Fitting a nanobody to the helical face of a Rhodococcus DUF3263 protein

An arginine stands out on the helical face of this target, a DUF3263 domain-containing protein from Rhodococcus. It offers a positive charge and a long, partly oily stalk, with a tryptophan and a leucine one turn farther along. The binder set against it was a nanobody of 112 residues. All structures and binding changes described here came from a computational model judging predicted interfaces, and none was measured.

Target sequence: MMNSFDSAIVEFACEWLPYGTPPPEELLTQFGMTSTRYEQQLSRILDDYPSHIPLDTRRKLWLRLAERQAGLTRATASPV

Starting nanobody: EVQLVESGGGLVQAGGSLRLSCVASGIDISDHLMAWYRQPPGNERDWVATIFEEIILYADSVKGRFTVSRDNAKNTLYLQMNSLEPEDTATYYCWDLDTRIWGQGTLVTVSS

A model of the two together, with the target as the first chain:
Amino acid sequence: MMNSFDSAIVEFACEWLPYGTPPPEELLTQFGMTSTRYEQQLSRILDDYPSHIPLDTRRKLWLRLAERQAGLTRATASPV
Amino acid sequence: EVQLVESGGGLVQAGGSLRLSCVASGIDISDHLMAWYRQPPGNERDWVATIFEEIILYADSVKGRFTVSRDNAKNTLYLQMNSLEPEDTATYYCWDLDTRIWGQGTLVTVSS
Repeated sequence: MMNSFDSAIVEFACEWLPYGTPPPEELLTQFGMTSTRYEQQLSRILDDYPSHIPLDTRRKLWLRLAERQAGLTRATASPV
Repeated sequence: EVQLVESGGGLVQAGGSLRLSCVASGIDISDHLMAWYRQPPGNERDWVATIFEEIILYADSVKGRFTVSRDNAKNTLYLQMNSLEPEDTATYYCWDLDTRIWGQGTLVTVSS
């Protein structure tokens, strides 16, 4: 079963699906996380709890994570 | 039994090309979210590319050199690898998000 923290991450990720990757400011405000840590947590939740998340939603969330790794969505922090 | 089987790996000179295949059996993967990963020797598994419907995404390190394609009639996912570099040496895996199944991998060695 997903705990309330994991559920909050998934709900937040779903709310942002139409808009792209959540801005770093929102992640710090809502969860106290960097974008990197948020993406790691989301990836873990998708791996650990696939039956808690409908297939179409899992596909969209994984695709968003892949877009971030491909540099196609708003970056969290550029090391520049 | 549901299986993904990669093939097409081997030894190739830098600058060369290889095409990897991932054949699915026991399921139809035509509408699945599929990905290629690779694991360099002694390192963690790295994402290479993702394909879903018309969307294909690549890691920066392979963009412009690797091409993913799918042949639905053969239930097969391909990875065309061009301009290979020694840093591309790894075991390559295909992955199906829908079923969470991994292939067993195929080794690619790029010599300088």

Residues are numbered sequentially along each chain, without an antibody numbering scheme. In the starting model, all three binding loops met the target's Arg59. In CDR1, Asp31 formed a backbone hydrogen bond with it and Leu33 lay against it. Phe52 of CDR2 and Leu97 of CDR3 also leaned on it, and Asp98 of CDR3 paired with its charge. Farther along the target, Trp62 met the binder's Trp95 and Leu97, while the stretch from Leu63 to Ala70 met CDR2 and the framework. In each round, a script mutated the best design so far, called the parent, and the variant was compared with that parent.

Round 1 introduced Leu33Asp, and with it the binder was predicted to hold the target more loosely. Leu33 had rested against the target's Arg59 and Leu63, whereas the variant could not be placed reliably. An aspartate near an arginine can look attractive, but this position also faced a leucine. The mutation probably exchanged useful nonpolar surface for a charge that was costly to strip of water.

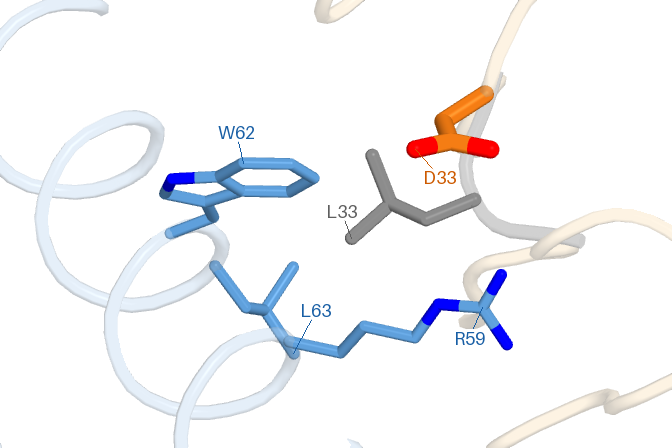
Leu33Asp beside the target's Arg59, Trp62 and Leu63, with the old side chain gray, the new one orange and target residues blue. Only one of the repeated predictions is pictured each time, with dashes for its possible hydrogen bonds; only those that persist from model to model count as bonds in the text.

Under Asp31Glu+Leu33Phe+Leu57Glu, in round 2, the computed affinity moved downward. The parent's Asp31 and Leu33 had engaged Arg59, and its Leu57, in CDR2, had covered the target's Ala66 and Glu67. No dependable arrangement emerged for the variant. Glu57 might have been repelled by Glu67, or Phe33 might have crowded its neighbors, but the combination left no way to assign blame.

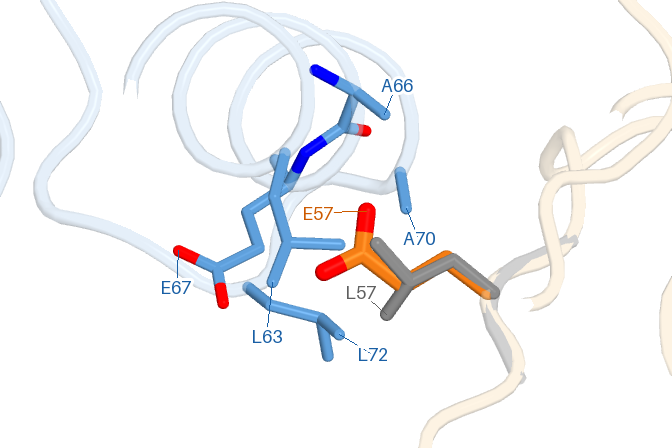
Leu57Glu laid onto the parent's pose, near the target's Leu63, Ala66, Glu67, Ala70 and Leu72.

Leu57Arg, tried in round 3, was likely a setback. The leucine's contacts with Ala66 and Glu67 gave way to an uncertain placement, with no evidence of a salt bridge to the glutamate. Most of this target patch is nonpolar, so an opposite charge alone may have been too little to suit it.

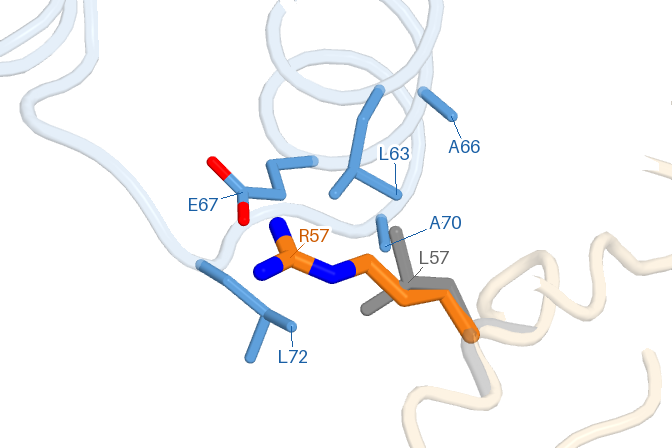
Leu57Arg overlaid on the parent's pose, with the target's Leu63, Ala66, Glu67, Ala70 and Leu72.

In round 4, the Asp98Ser variant showed poorer predicted binding. Asp98 had touched the target's Leu55 and formed a salt bridge with Arg59. Serine is shorter and neutral, so it could not supply that charge pairing. The model no longer settled on a binding position, which suggested that the bridge helped to anchor CDR3.

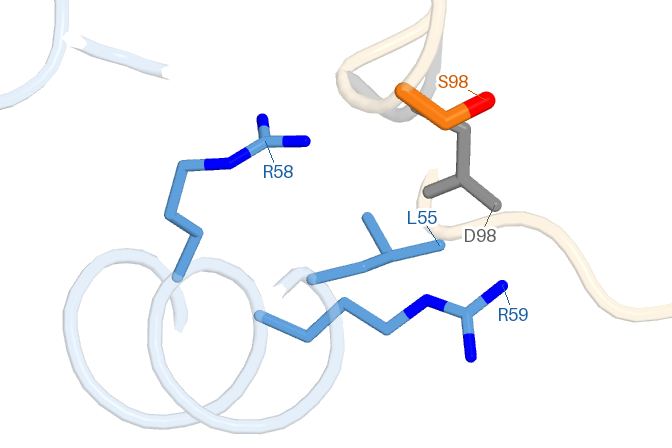
Asp98Ser laid onto the parent's pose, beside the target's Leu55, Arg58 and Arg59.

With Asp31Ala, in round 5, the modelled interaction was essentially undisturbed. Ala31 kept the backbone hydrogen bond to Arg59, and the binder's Leu33 picked up contact with Trp62. A bond made through the main chain can survive the loss of a side chain, which probably explained why this aspartate was easier to replace than Asp98. With no clear gain, the starting design remained the parent.

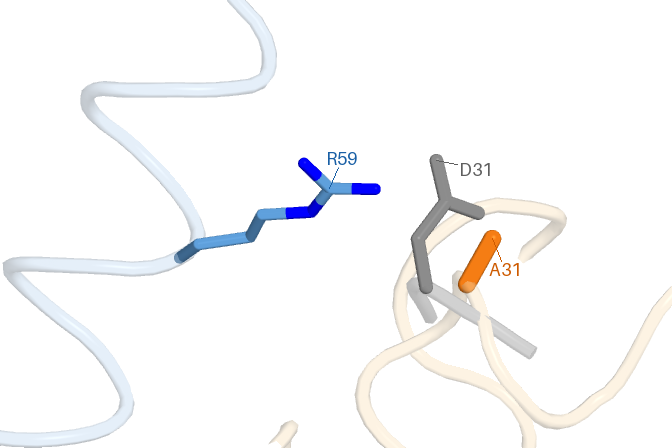
Asp31Ala next to the target's Arg59.

Once His32Asn+Phe52Tyr+Ile55Asn was in place for round 6, the binder was expected to bind more loosely. His32 had only grazed Arg59, Phe52 had lain across Arg59 and Leu63, and Ile55 had also met Leu63. The variant's position on the target was unresolved. Making both of those CDR2 partners of Leu63 more polar could have hurt, although the effect could not be separated from the change in CDR1.

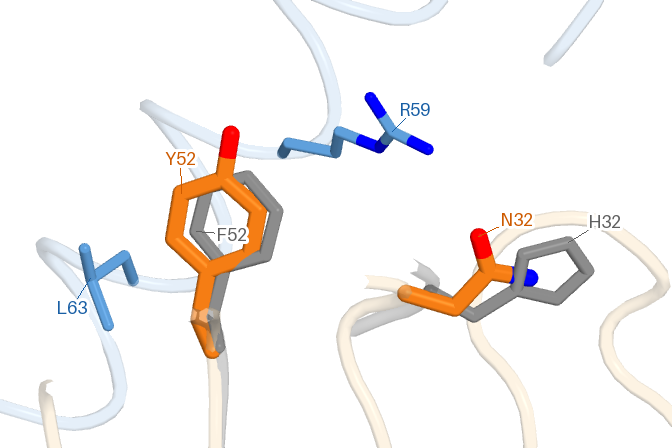
Phe52Tyr and His32Asn superimposed on the parent's pose, with the target's Arg59 and Leu63.

Under Leu97Tyr, in round 7, the predicted affinity fell. Leu97 had fitted against both Arg59 and Trp62, while the tyrosine version yielded no trustworthy contacts. An aromatic ring can pair well with either arginine or tryptophan, but only if it has room and the proper angle. Here it may have been too broad and rigid for the space.

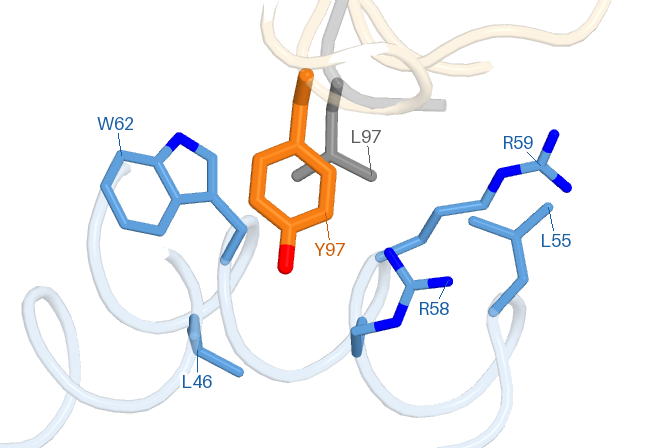
Leu97Tyr among the target's Leu46, Leu55, Arg58, Arg59 and Trp62.

Round 8 tested His32Asn alone, and it was likely a step backward. The histidine had made only glancing contact with Arg59, yet without it the complex could not be modelled with confidence. The contacts did not explain this. One possibility was that His32 helped to shape CDR1.

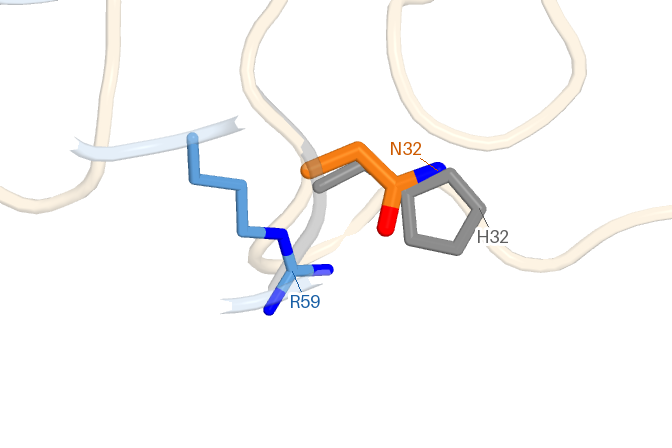
His32Asn near the target's Arg59.

The Leu57Tyr variant of round 9 showed better predicted binding. Tyr57 kept the leucine's contacts with Ala66 and Glu67, reached on to the target's Ala70 and Leu72, and formed a hydrogen bond with Glu67. Alanines leave a low surface on a helix, over which a flat ring can lie. Tyrosine apparently covered that surface while also offering the glutamate a polar partner, a combination that neither leucine nor arginine had provided. This variant became the parent.

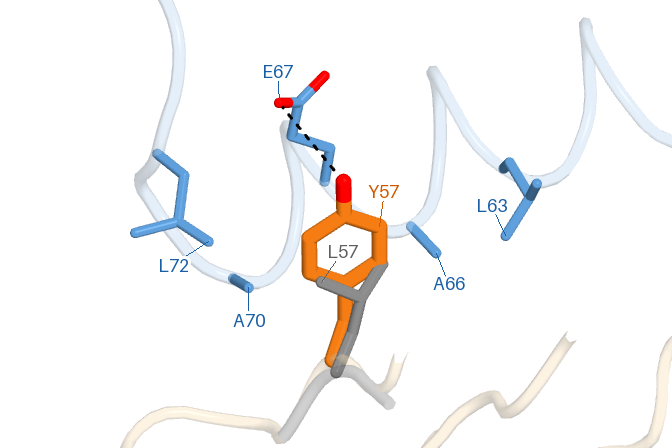
Leu57Tyr with the target's Leu63, Ala66, Glu67, Ala70 and Leu72.

Round 10 applied His32Asn to the new parent, and the computed interaction was badly undermined. Again a faint contact with Arg59 was replaced by an unreliable placement of the binder. Tyr57 did not compensate, and the size of the loss had no evident cause in the contacts.

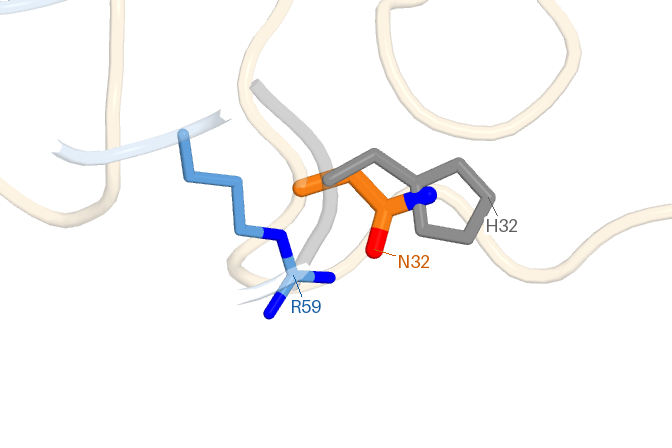
His32Asn laid onto the parent's pose, near the target's Arg59.

Once round 11 brought in Asp31Thr+Tyr57Val+Leu97Pro, the binder was predicted to grip less tightly. Thr31 only brushed Arg59, without the backbone hydrogen bond. Val57 still met Ala66, Glu67 and Leu72, but lost Ala70 and the hydrogen bond to Glu67. Pro97 kept Trp62 and formed a backbone hydrogen bond with the target's Arg58, though it left Arg59, as did Leu33. Elsewhere, Asp98 settled against Arg59, and the binder's Arg100 bonded to the backbone of the target's Asp47. The losses seemed to outweigh these gains, but no single mutation could be held responsible.

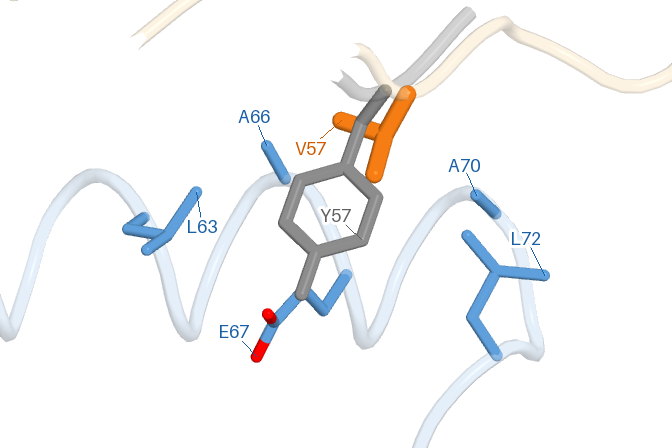
Tyr57Val facing the target's Leu63, Ala66, Glu67, Ala70 and Leu72.

Under His32Ile, in round 12, the modelled affinity dropped steeply. The slight touch on Arg59 gave way to a complex with no settled geometry. Both a polar and a nonpolar replacement had now fared poorly, which pointed to a role for histidine in the loop's own structure, though the contacts could not confirm it.

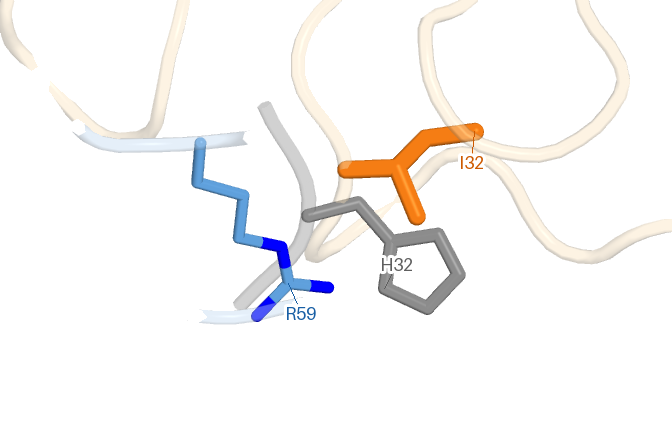
His32Ile near the target's Arg59.

Asp28Thr, in round 13, was likely a wash. Neither side chain at this CDR1 position made lasting contact with the target, so removing the charge presumably had little to act on. The parent kept Asp28.

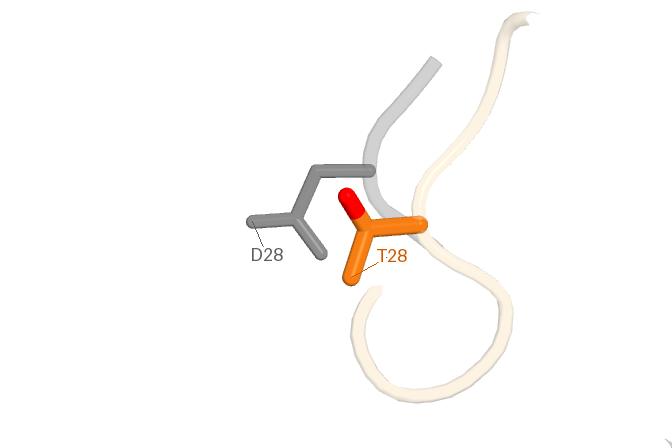
Asp28Thr, with no target residue close enough to be drawn.

In round 14, the Asp98Phe variant showed much poorer predicted binding. The aspartate's contact with Leu55 and its bridge to Arg59 were gone, and no credible docking took their place. A ring might have been expected to suit the leucine. Yet a small polar replacement and a large nonpolar one had both lost ground, and the simplest shared explanation was the missing negative charge.

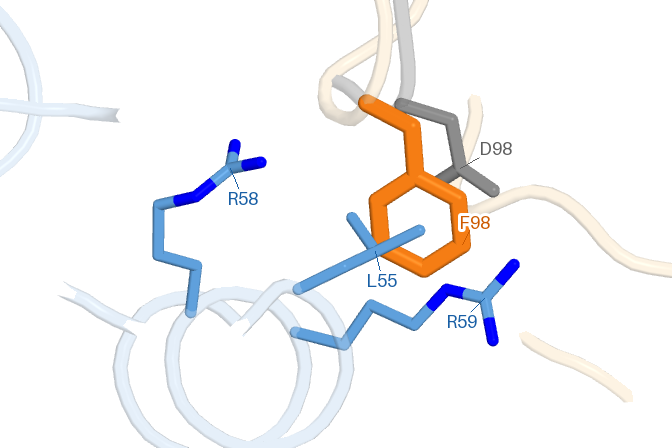
Asp98Phe overlaid on the parent's pose, with the target's Leu55, Arg58 and Arg59.

Due to Thr50Ser+Phe52Val+Tyr57Phe, in round 15, the modelled interaction was greatly weakened. Thr50 had touched Ala66, Phe52 had covered Arg59 and Leu63, and Tyr57 had spanned the patch from Ala66 to Leu72. The variant could not be located with any certainty. Each mutation trimmed a CDR2 side chain, by a methyl, most of a ring or a hydroxyl, so the result did not isolate the value of the tyrosine's hydrogen bond.

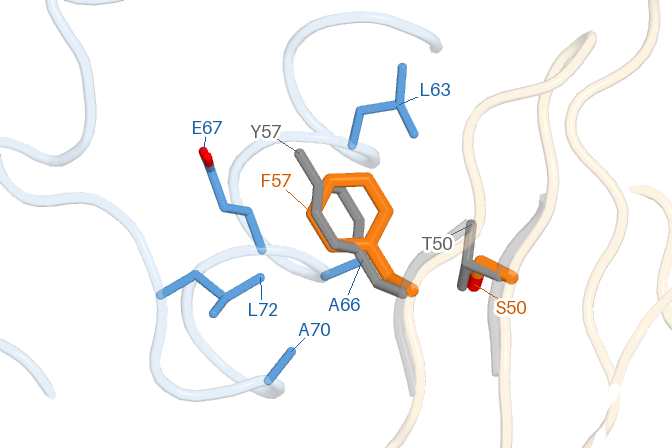
Tyr57Phe and Thr50Ser laid onto the parent's pose, with the target's Leu63, Ala66, Glu67, Ala70 and Leu72.

With Phe52Ser alone, in round 16, the binder was expected to bind far more loosely. The ring had lain over both Arg59 and Leu63, and the serine variant found no convincing fit. Phenylalanine can cover an arginine's stalk and a leucine at once, whereas serine would probably leave a gap. This agreed with the combinations containing Val52 or Tyr52, without proving why they had lost.

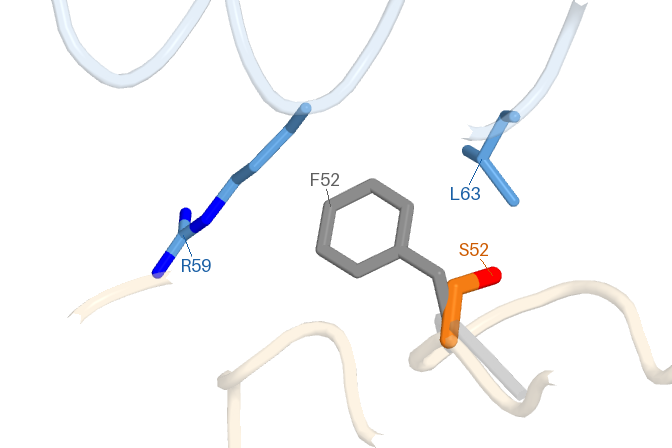
Phe52Ser beside the target's Arg59 and Leu63.

Under Tyr58Val, in round 17, the computed affinity hardly moved. Both the old and the new residue only skimmed the target's Ala70. Neighbors in an extended strand tend to point in opposite directions, which may be why a ring mattered at binder position 57 and could be spared at 58. The parent was unchanged.

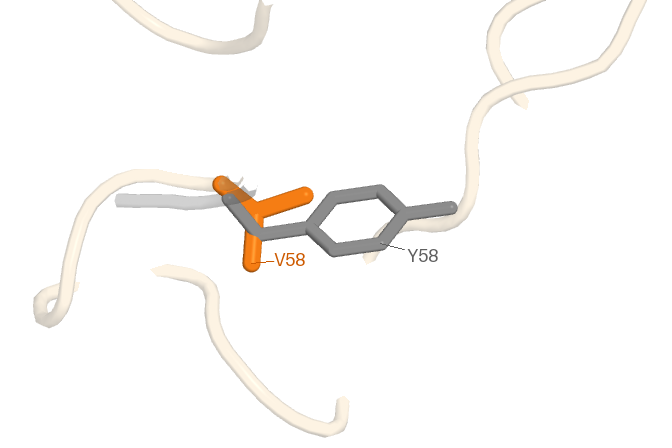
Tyr58Val, with no target residue near enough to show.

Round 18 combined Asp28Thr+His32Asn+Trp95Val, which was likely an improvement. Thr28 stayed clear of the target, and Asn32 grazed Arg59 as the histidine had. Val95 gave up the tryptophan's contact with Trp62, and Leu97 drew away from Arg59. Meanwhile, Arg100 came to rest against the target's Asp47 and formed a hydrogen bond with its backbone. The combination became the parent.

On their own, Asp28Thr had been neutral and His32Asn unfavorable in the predictions. It was tempting to infer that removing the bulky Trp95 let the loops settle differently, but Trp95Val was never tested alone, and the gain belonged to the set. Arg100 had also made that hydrogen bond in round 11, so the bond by itself was no guarantee.

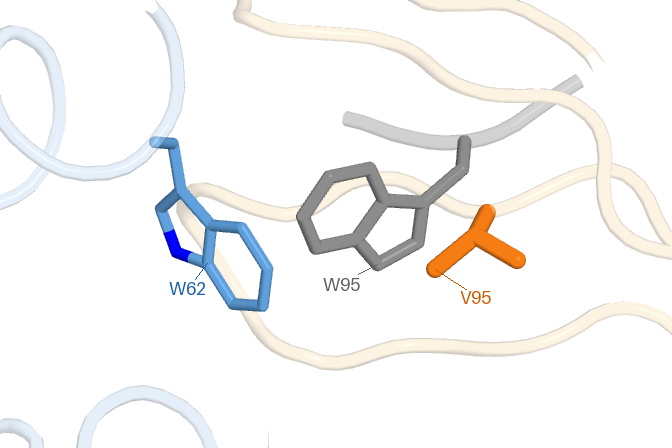
Trp95Val next to the target's Trp62.

In round 19, the Leu97Lys variant showed better predicted binding. Leu97 had by then been resting only on Trp62. Lys97 preserved that contact and added a salt bridge with the target's Asp47. Lysine's slender hydrocarbon chain can run along an aromatic ring and still deliver a charge beyond it, which plausibly explained its advantage over the tyrosine tried earlier, albeit in a different parent. The mutation was kept.

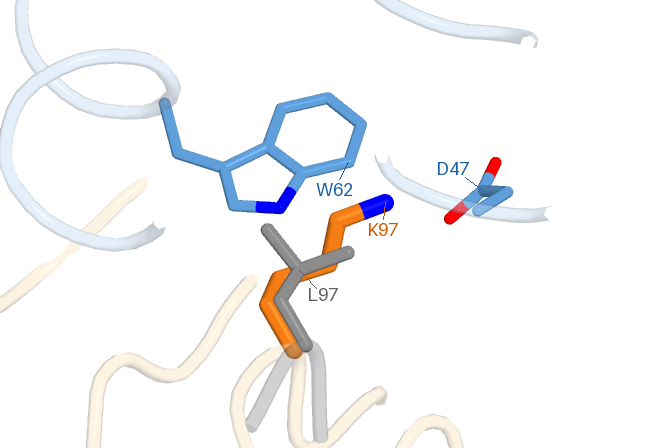
Leu97Lys with the target's Asp47 and Trp62.

That variant was the best overall, carrying Asp28Thr+His32Asn+Leu57Tyr+Trp95Val+Leu97Lys. It was predicted to bind far better than the starting nanobody, although its interface was modelled with only moderate confidence.

Final nanobody: EVQLVESGGGLVQAGGSLRLSCVASGITISDNLMAWYRQPPGNERDWVATIFEEIIYYADSVKGRFTVSRDNAKNTLYLQMNSLEPEDTATYYCVDKDTRIWGQGTLVTVSS

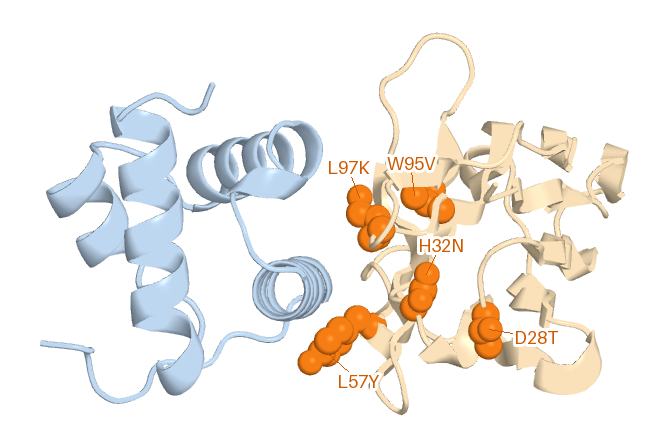
The whole final complex, with the target pale blue, the binder pale orange and the side chains that differ from the start as orange spheres.

Taken together, the predictions favored a binder that met the target's Arg59 with both charge and nonpolar cover. Asp98 supplied the charge, while Leu33 and Phe52 covered Arg59 and Leu63, with Ile55 also against the leucine. Over Ala66, Glu67, Ala70 and Leu72, they favored tyrosine at position 57. Its hydrogen bond to Glu67 was absent from the final model, so its broad coverage looked like the more durable feature. At Trp62 and Asp47, they favored a long, flexible, positive side chain at 97, with Arg100 also meeting Asp47. Thr50 and the framework's Trp47 and Lys63 completed the contacts between Ala66 and Ala70, but were never tested individually.

The predictions argued against removing the acid at 98, putting an acid at 33, shrinking Phe52 to a small polar residue, or placing arginine at 57 or tyrosine at 97. Binder positions 28 and 58 tolerated the substitutions tried, as did 31 when its backbone bond survived. Position 32 called for caution, since replacing its histidine was favored only in company with the mutations at 28 and 95.